# Side-chain substitutions in a nanobody directed at a peroxiredoxin

An acidic protein surface poses a chemical problem for any binder: its carboxylates are well solvated, and covering them costs energy unless new partners replace the water. The site examined here, on a peroxiredoxin from Candidatus Poseidoniales, mixed such groups with nonpolar side chains and exposed backbone, spread over helices, a strand and loops.

The target sequence was: MANDRTIVRLSESIGNRVVLAFYPAAFTGVCTKEMCTFTDSMTRLEVAEAEIFGISVDSIFANAAFSDANELGFPLLSDTNREATEAYGIAIPFVMPGYIASQRAIFVIDPNGIIGYSWVADNPGQEPDYDAVIAYCES

The starting nanobody was: EVQLVESGGGLVQAGGSLRLSCAASGSISRRNYRGWYRQAPGKQRVVVASINSKGTAGYSNSVKGRFTISRDNAKNTVYLQMNSLKPEDTAVYYCWLRNRGYPKYWGQGTQVTVSS

Here is the predicted structure of the unmutated complex.
């Protein structure tokens, strides 16, 4: 269960940068590619001592299946009540009425609890600049 | 459950070399991460190096160019070749293994002491 207060406190507790990778829904093509691409970059994030979390409105069960099917290298957080999605201002209508999801977005929270990098997609099919995100964590 | 067995620590003079090994057994996923942290007396445990299943490695700035991490997937073993050792490299070195997004398993640690 993720929100920006929880994530800010976690970052402050461990003293590391925290990457929040929001996406609309598990098992969709762009979401799968994004999570696998970050997984492939985990050695760079590990030595930068940066933590990464994937966040969507999917249930804990959908997240477990998504992670297992793709052997993802980092945790997926369930924002089913949309607390984090709304706190970051990235709620979007998705695929059907009443289905509100997280727009694809990246936020990097520095150890002081301030967002030091942000990117929000114009549409759900747009991928983040993976190298830019990781390079920010390395700086 | 994963078990890690470290070896190769010891006393060495500055400028010398050591090679650490860490053999893993148990339930190890195909996508796993290996690495080393170290803890100097009175300090926090800090990253040294990490390596993914394909052999892609990363290093902290303090060891880059002097240390090399490698792995033998057939033996489930990760290695840390430490060259040009300095007294500030003195620490307990901990190997670790992470299965995908699950928490790390840690070894017991092996002492490395670098004298001048």
């Amino acid at each position: 269960m993720a929100n920006d207060r929880t994530i800010v406190r976690l970052s402050e507790s461990i003293g590391n940068r925290v990457v929040l990778a929001f996406y609309p829904a598990a098992f969709t093509g762009v979401c799968t590619k994004e999570m696998c691409t970050f997984t492939d970059s985990m050695t760079r994030l590990e030595v930068a001592e940066a933590e990464i979390f994937g966040i969507s409105v999917d249930s804990i069960f959908a997240n477990a299946a998504f992670s297992d099917a793709n052997e993802l290298g980092f945790p997926l957080l369930s924002d089913t009540n949309r607390e984090a999605t709304e706190a970051y201002g990235i709620a979007i209508p998705f695929v059907m009425p009443g289905y509100i999801a997280s727009q694809r977005a990246i936020f990097v929270i520095d150890p002081n609890g301030i967002i030091g990098y942000s990117w929000v997609a114009d549409n759900p099919g747009q991928e983040p600049d993976y190298d830019a995100v990781i390079a920010y964590c390395e700086s | 459950e994963v078990q890690l067995v470290e070896s190769g620590g010891g006393l060495v003079q500055a400028g010398g070399s050591l090679r650490l090994s860490c053999a893993a057994s148990g339930s190890i996923s195909r996508r796993n991460y290996r690495g080393w942290y170290r803890q100097a007396p009175g300090k926090q445990r800090v990253v040294v190096a990490s390596i993914n299943s394909k052999g892609t490695a990363g290093y902290s700035n303090s060891v880059k160019g002097r240390f090399t991490i490698s792995r033998d997937n057939a033996k489930n073993t990760v290695y840390l070749q430490m060259n040009s050792l300095k007294p500030e490299d003195t620490a307990v070195y901990y190997c670790w293994l992470r299965n995908r997004g699950y928490p790390k398993y840690w070894g017991q640690g092996t002492q490395v002491t670098v004298s001048s």

Residues are numbered sequentially along each chain, without an antibody numbering scheme. All structures and outcomes were computed from models of the interface, and none was measured.

At the start, the nanobody's Arg31 formed a salt bridge with target Asp40, its Arg100 with target Asp68, and its Arg98 and Lys104 with target Glu46. Its Tyr33, Ser50 and Asn52 lay along the target helix bearing Thr39, Met42 and Thr43. Each trial altered the baseline, meaning the best design up to that point, and was compared with it.

## Trial 1: Gly58 to Tyr and Tyr102 to Pro

Gly58, in CDR2, grazed target Thr43 and Val47, while Tyr102, in CDR3, had no steady partner. With both substituted, predicted binding came out weaker than for the baseline. The variant could not be placed reliably on the target, and neither change could be blamed alone.

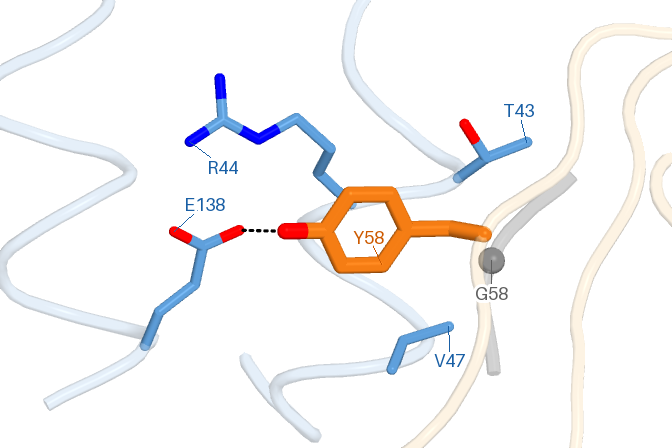
Gly58 to Tyr near target Thr43, Arg44 and Val47, with the old side chain gray, the new one orange and target residues blue. Each close-up shows one of several predicted models, with close polar atoms joined by dashes; a bond that most other predictions lack is treated as absent in the text.

## Trial 2: Gly58 to Tyr

Here the glycine beside target Thr43 and Val47 was replaced by itself. The computed effect was to weaken binding. Again no dependable pose emerged, suggesting that a large ring fitted poorly where there had been no side chain.

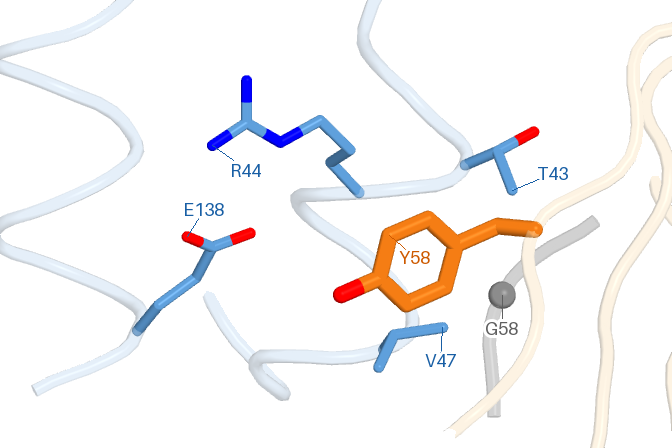
Gly58 to Tyr beside target Thr43, Arg44 and Val47.

## Trial 3: Lys104 to Asn

Lys104, in CDR3, formed a salt bridge with target Glu46. The expectation from the model was that asparagine weakened binding. The pose became uncertain, plausibly because a short, neutral amide offered neither the reach nor the charge of lysine.

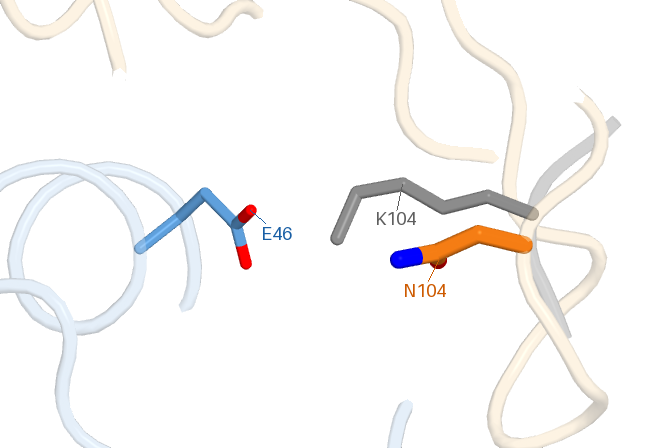
Lys104 to Asn with target Glu46.

## Trial 4: Ser50 to Gly and Gly58 to Tyr

Ser50, in CDR2, hydrogen-bonded to the backbone of target Thr43, which Gly58 only brushed. The predicted advantage lay with the baseline. The variant had no well-defined placement, so removing the serine side chain had not rescued the tyrosine.

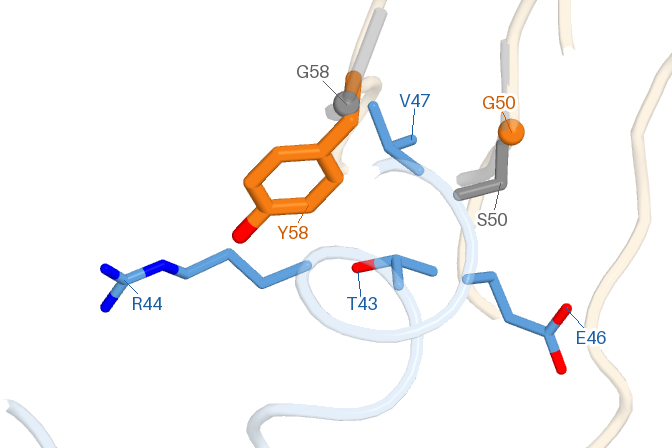
Ser50 to Gly and Gly58 to Tyr near target Thr43, Arg44, Glu46 and Val47.

## Trial 5: Tyr33 to Phe

Tyr33, in CDR1, rested against target Met42 and Gly73 and hydrogen-bonded to the backbone of target Thr39. After the substitution, the nanobody was predicted to bind more tightly, and this variant became the baseline.

Phe33 kept both packing contacts but gave up the hydrogen bond. Nanobody Ser50 also lost its bond to target Thr43, while Arg98 gained one to the backbone of target Gly73. The ring apparently mattered more than the hydroxyl, whose bond may not have repaid the cost of shedding water.

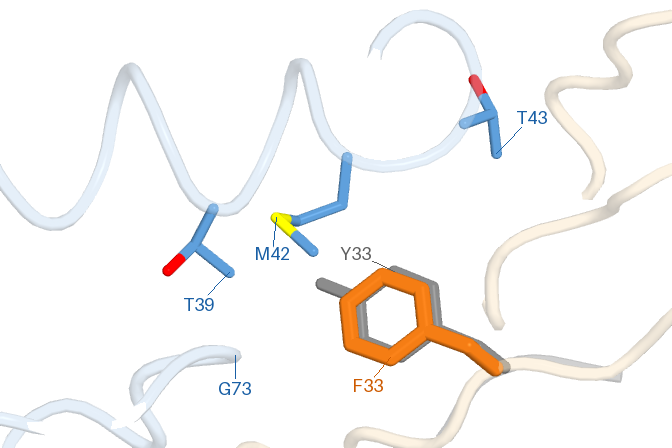
Tyr33 to Phe among target Thr39, Met42, Thr43 and Gly73.

## Trial 6: Asn52 to Lys and Ala57 to Gly

In CDR2, Asn52 lay against target Thr43, and Ala57 scarcely reached it. With the pair substituted, modelled binding came out far weaker than for the baseline. No reliable complex was obtained. A long lysine may have crowded the helix, or glycine may have loosened the loop.

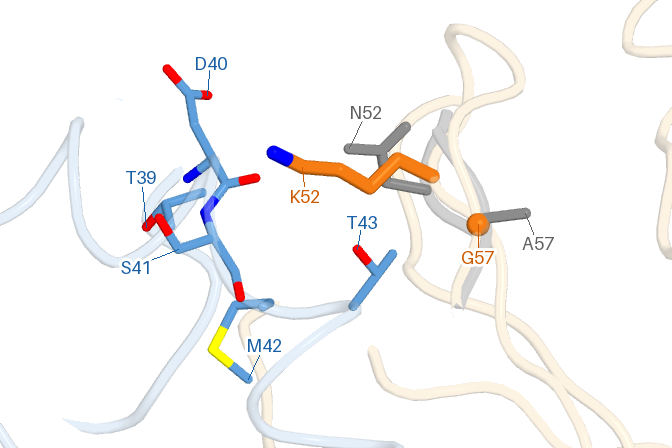
Asn52 to Lys and Ala57 to Gly, overlaid on the earlier pose beside target Thr39 through Thr43.

## Trial 7: Gly58 to Tyr

In the baseline carrying Phe33, Gly58 still skimmed target Thr43 and Val47. The predicted effect of tyrosine was to weaken binding greatly. The pose was again unresolved, so the change in CDR1 had evidently not made the ring acceptable.

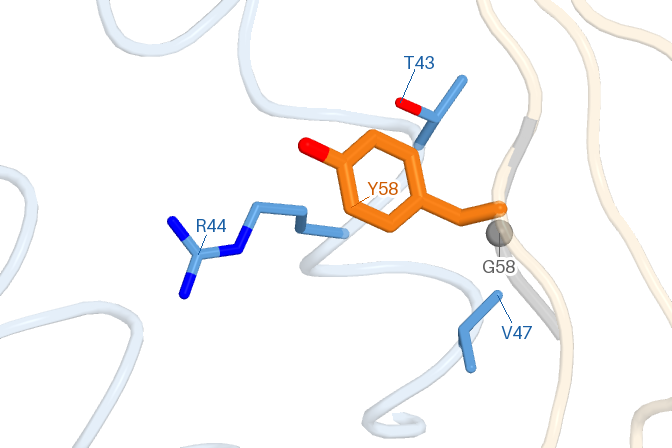
Gly58 to Tyr with target Thr43, Arg44 and Val47.

## Trial 8: Ser50 to Tyr

Ser50 now sat against target Thr43 without a hydrogen bond. Tyrosine was expected, from the model, to weaken binding severely. The variant found no convincing position, probably because the space against the helix was too small for a ring.

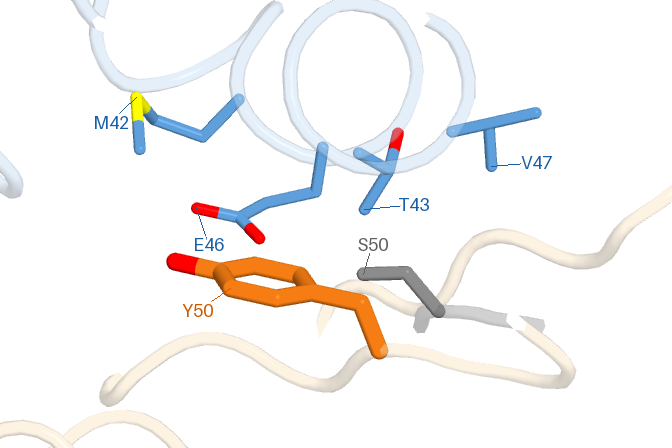
Ser50 to Tyr near target Met42, Thr43, Glu46 and Val47.

## Trial 9: Phe33 to Val and Ile51 to His

Phe33 covered target Met42 and Gly73, and Ile51, in CDR2, made marginal contact with target Thr43. The computed comparison favored the baseline by a wide margin. The binding geometry was left uncertain. Valine may have been too short to reach the methionine, or histidine may have disturbed the base of CDR2.

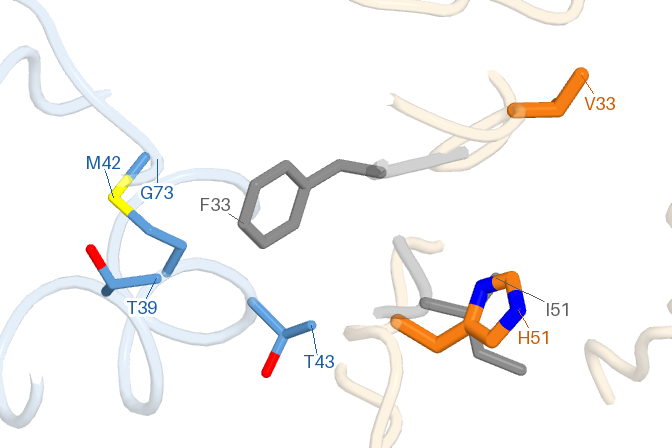
Phe33 to Val and Ile51 to His, overlaid on the earlier pose near target Thr39, Met42, Thr43 and Gly73.

## Trial 10: Phe33 to Leu and Arg98 to Lys

Phe33 contacted target Met42 and Gly73, while Arg98, in CDR3, paired with target Glu46 and bonded to the Gly73 backbone. After both substitutions, the nanobody was predicted to bind about as before, and the baseline was retained.

Leu33 lay against target Met42, Thr43 and Glu46, and Lys98 preserved the salt bridge. Both lost Gly73, but nanobody Ser50 recovered its bond to the target Thr43 backbone. These gains and losses may have balanced.

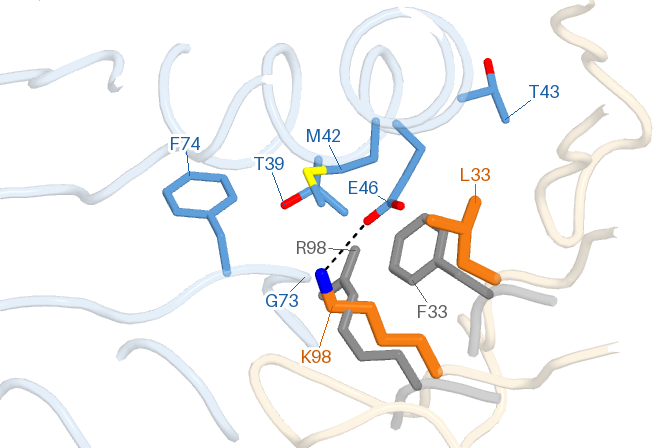
Phe33 to Leu and Arg98 to Lys among target Met42, Thr43, Glu46 and Gly73.

## Trial 11: Arg34 to Met and Asn52 to Asp

Arg34, in CDR1, had no lasting contact with the target, and Asn52 leaned on target Thr43. With these substitutions, predicted binding came out far stronger than for the baseline, and both were carried forward.

Met34 likewise had no partner, Asp52 stayed against Thr43, and nanobody Arg100 gained a hydrogen bond to the backbone of target Leu72. The contacts hardly explained so large a gain, especially as the pair made the nanobody less positive against an acidic site. An indirect effect on loop shape was possible, but neither change was tested alone.

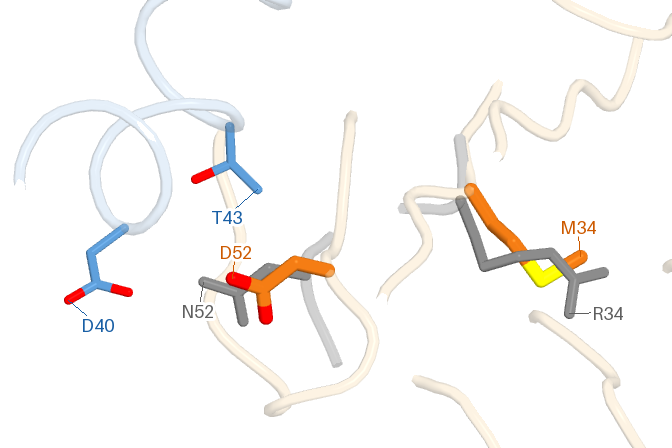
Asn52 to Asp and Arg34 to Met, shown with target Asp40 and Thr43.

## Trial 12: Ser50 to Gln

Ser50 at this stage touched target Thr43 and Glu46. The modelled effect of glutamine was to weaken binding sharply. No trustworthy pose remained, suggesting that this side chain, although polar, was too long for the space.

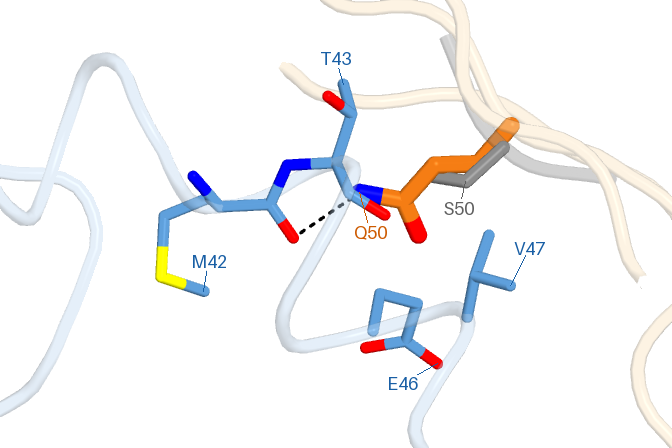
Ser50 to Gln beside target Met42, Thr43, Glu46 and Val47.

## Trial 13: Pro103 to Arg

Pro103, in CDR3, made no consistent contact with the target. The model's expectation was that arginine strengthened binding, and it entered the baseline. Arg103 had no steady partner either, so contacts did not account for the gain. A freer backbone or long-range attraction to the acidic surface might have contributed.

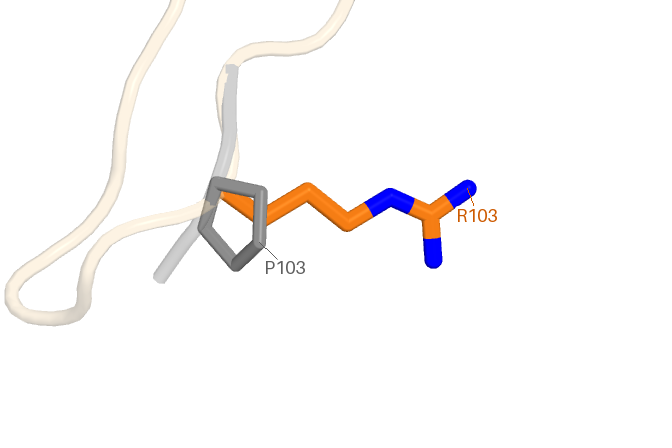
Pro103 to Arg, with no target residue close enough to be drawn.

## Trial 14: Gly58 to Tyr

Gly58 remained at the fringe of target Thr43 and Val47 in the updated baseline. Against the tyrosine variant, the baseline held a large predicted advantage.

This time a pose was obtained, with Tyr58 against target Thr43, Arg44 and Val47. Nanobody Arg31, Phe33 and Tyr37 gained contacts with target Thr39, Thr43 and Glu46, respectively. However, Phe33 left target Gly73, and Arg98 and Arg100 lost their backbone bonds to target Gly73 and Leu72. The ring seemed to shift the nanobody off that loop, at a cost the new contacts did not cover.

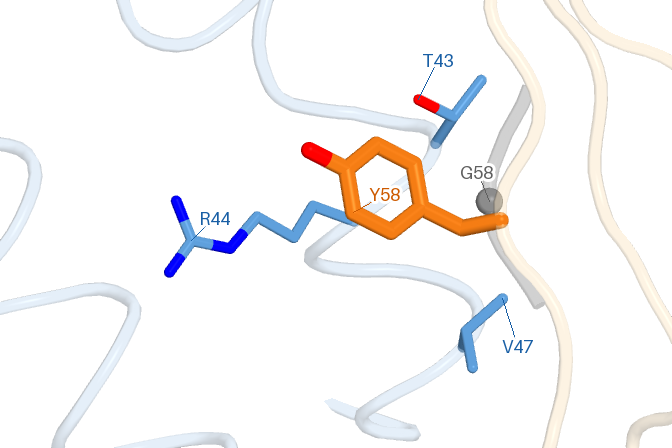
Gly58 to Tyr alongside target Thr43, Arg44 and Val47.

## Trial 15: Ile51 to Tyr and Tyr59 to Asp

In CDR2, Ile51 lightly touched target Thr43, and Tyr59 did the same with target Val47. After the substitutions, the nanobody was predicted to bind much more loosely. Its placement was indeterminate. Extra bulk at position 51 or a carboxylate near the valine could have been responsible.

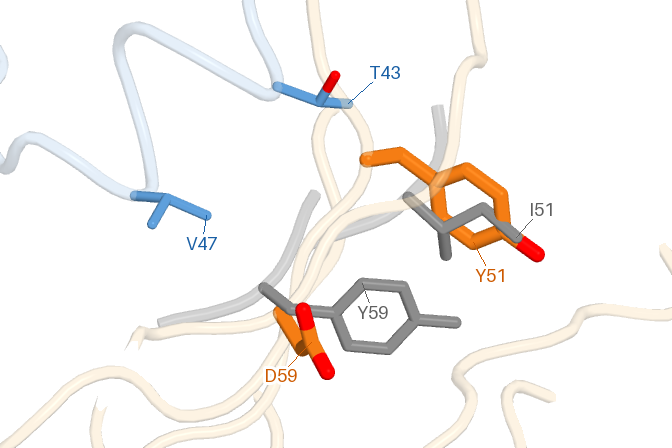
Ile51 to Tyr and Tyr59 to Asp, overlaid on the earlier pose near target Thr43 and Val47.

## Trial 16: Trp96 to Asn

Trp96, in CDR3, was pressed against target Glu46. With asparagine, computed binding came out weaker than for the baseline. Asn96 made no steady contact, nanobody Arg31 lost its salt bridge to target Asp40, and Tyr102 lost its packing on target Glu51. The broad indole probably helped to seat the whole interface.

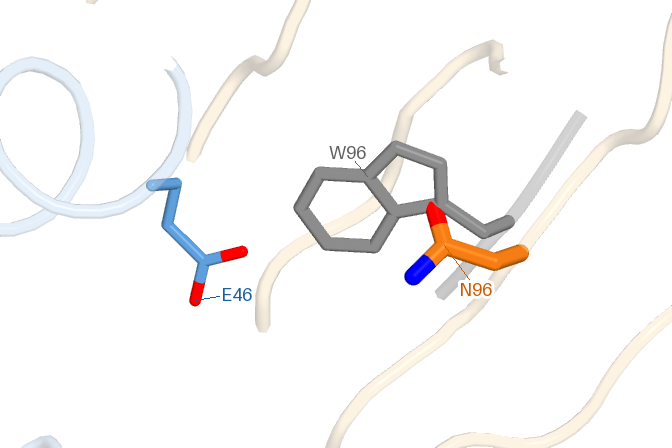
Trp96 to Asn with target Glu46.

## Trial 17: Ser50 to Asn and Tyr59 to Val

Ser50 rested on target Thr43, and Tyr59 just reached target Val47. The predicted effect of the pair was to strengthen binding, and both were kept.

Asn50 hydrogen-bonded to the backbone of target Thr43 and lay against Thr43 and Glu46, while Val59 remained peripheral. Nanobody Arg30 and Tyr102 gained packing on target Glu71 and Met42, respectively. Tyr37 gained a hydrogen bond to target Glu46, while Arg98 lost its salt bridge there. Asparagine, one methylene shorter than glutamine, may have had the length to suit this space, although its contribution was not separated from that of valine.

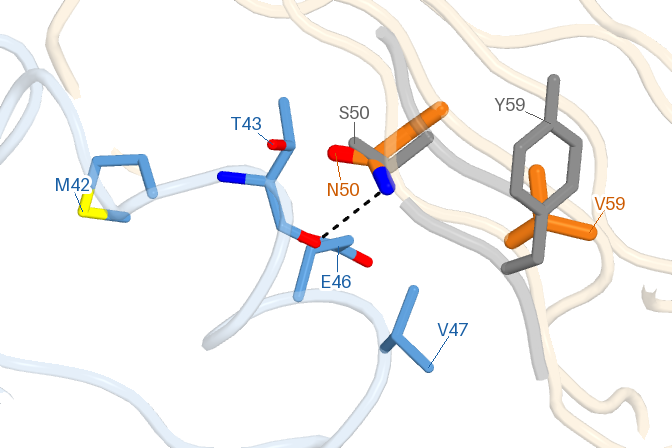
Ser50 to Asn and Tyr59 to Val near target Met42, Thr43, Glu46 and Val47.

## The resulting design

The best design carried Phe33, Met34, Asn50, Asp52, Val59 and Arg103. It had a confidently modelled interface and was predicted to bind far better than the starting nanobody.

Its sequence was: EVQLVESGGGLVQAGGSLRLSCAASGSISRRNFMGWYRQAPGKQRVVVANIDSKGTAGVSNSVKGRFTISRDNAKNTVYLQMNSLKPEDTAVYYCWLRNRGYRKYWGQGTQVTVSS

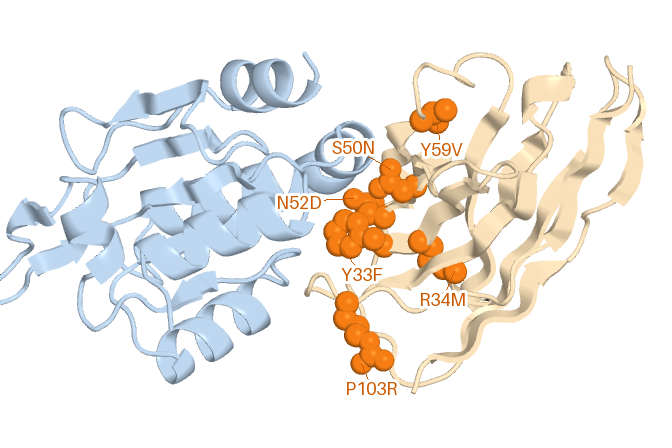
The final complex, with the target pale blue, the nanobody pale orange and side chains that differ from the start as orange spheres.

## What the target asked of a binder

The predictions favored basic side chains placed directly against the target's carboxylates: Arg31 and Lys54 at Asp40, Arg100 at Asp68, and Lys104 at Glu46. Target Glu46 was further enclosed by the nanobody's Trp96, Tyr37 and Asn50. Net charge alone was a poor guide, since the largest gain came with a less positive binder.

They also favored a sizeable nonpolar residue at position 33, over target Met42, and hydrogen bonds from Arg98 and Arg100 to the backbone of the target loop spanning Leu72 to Phe74. In the final model, nanobody Tyr102 covered target Met42, Glu51, Phe53, Phe74 and Pro75, and framework Val47 met the target's own Val47 and Glu49.

Along the target helix around Thr43, the predictions favored compact CDR2 residues: a short polar side chain at 50, aspartate at 52 (tested only with Met34), and glycine at 58. They disfavored glutamine or tyrosine at 50, tyrosine at 58, and shrinking Trp96 or Lys104 to asparagine. Both paired substitutions that replaced Ile51 also fared poorly in the models.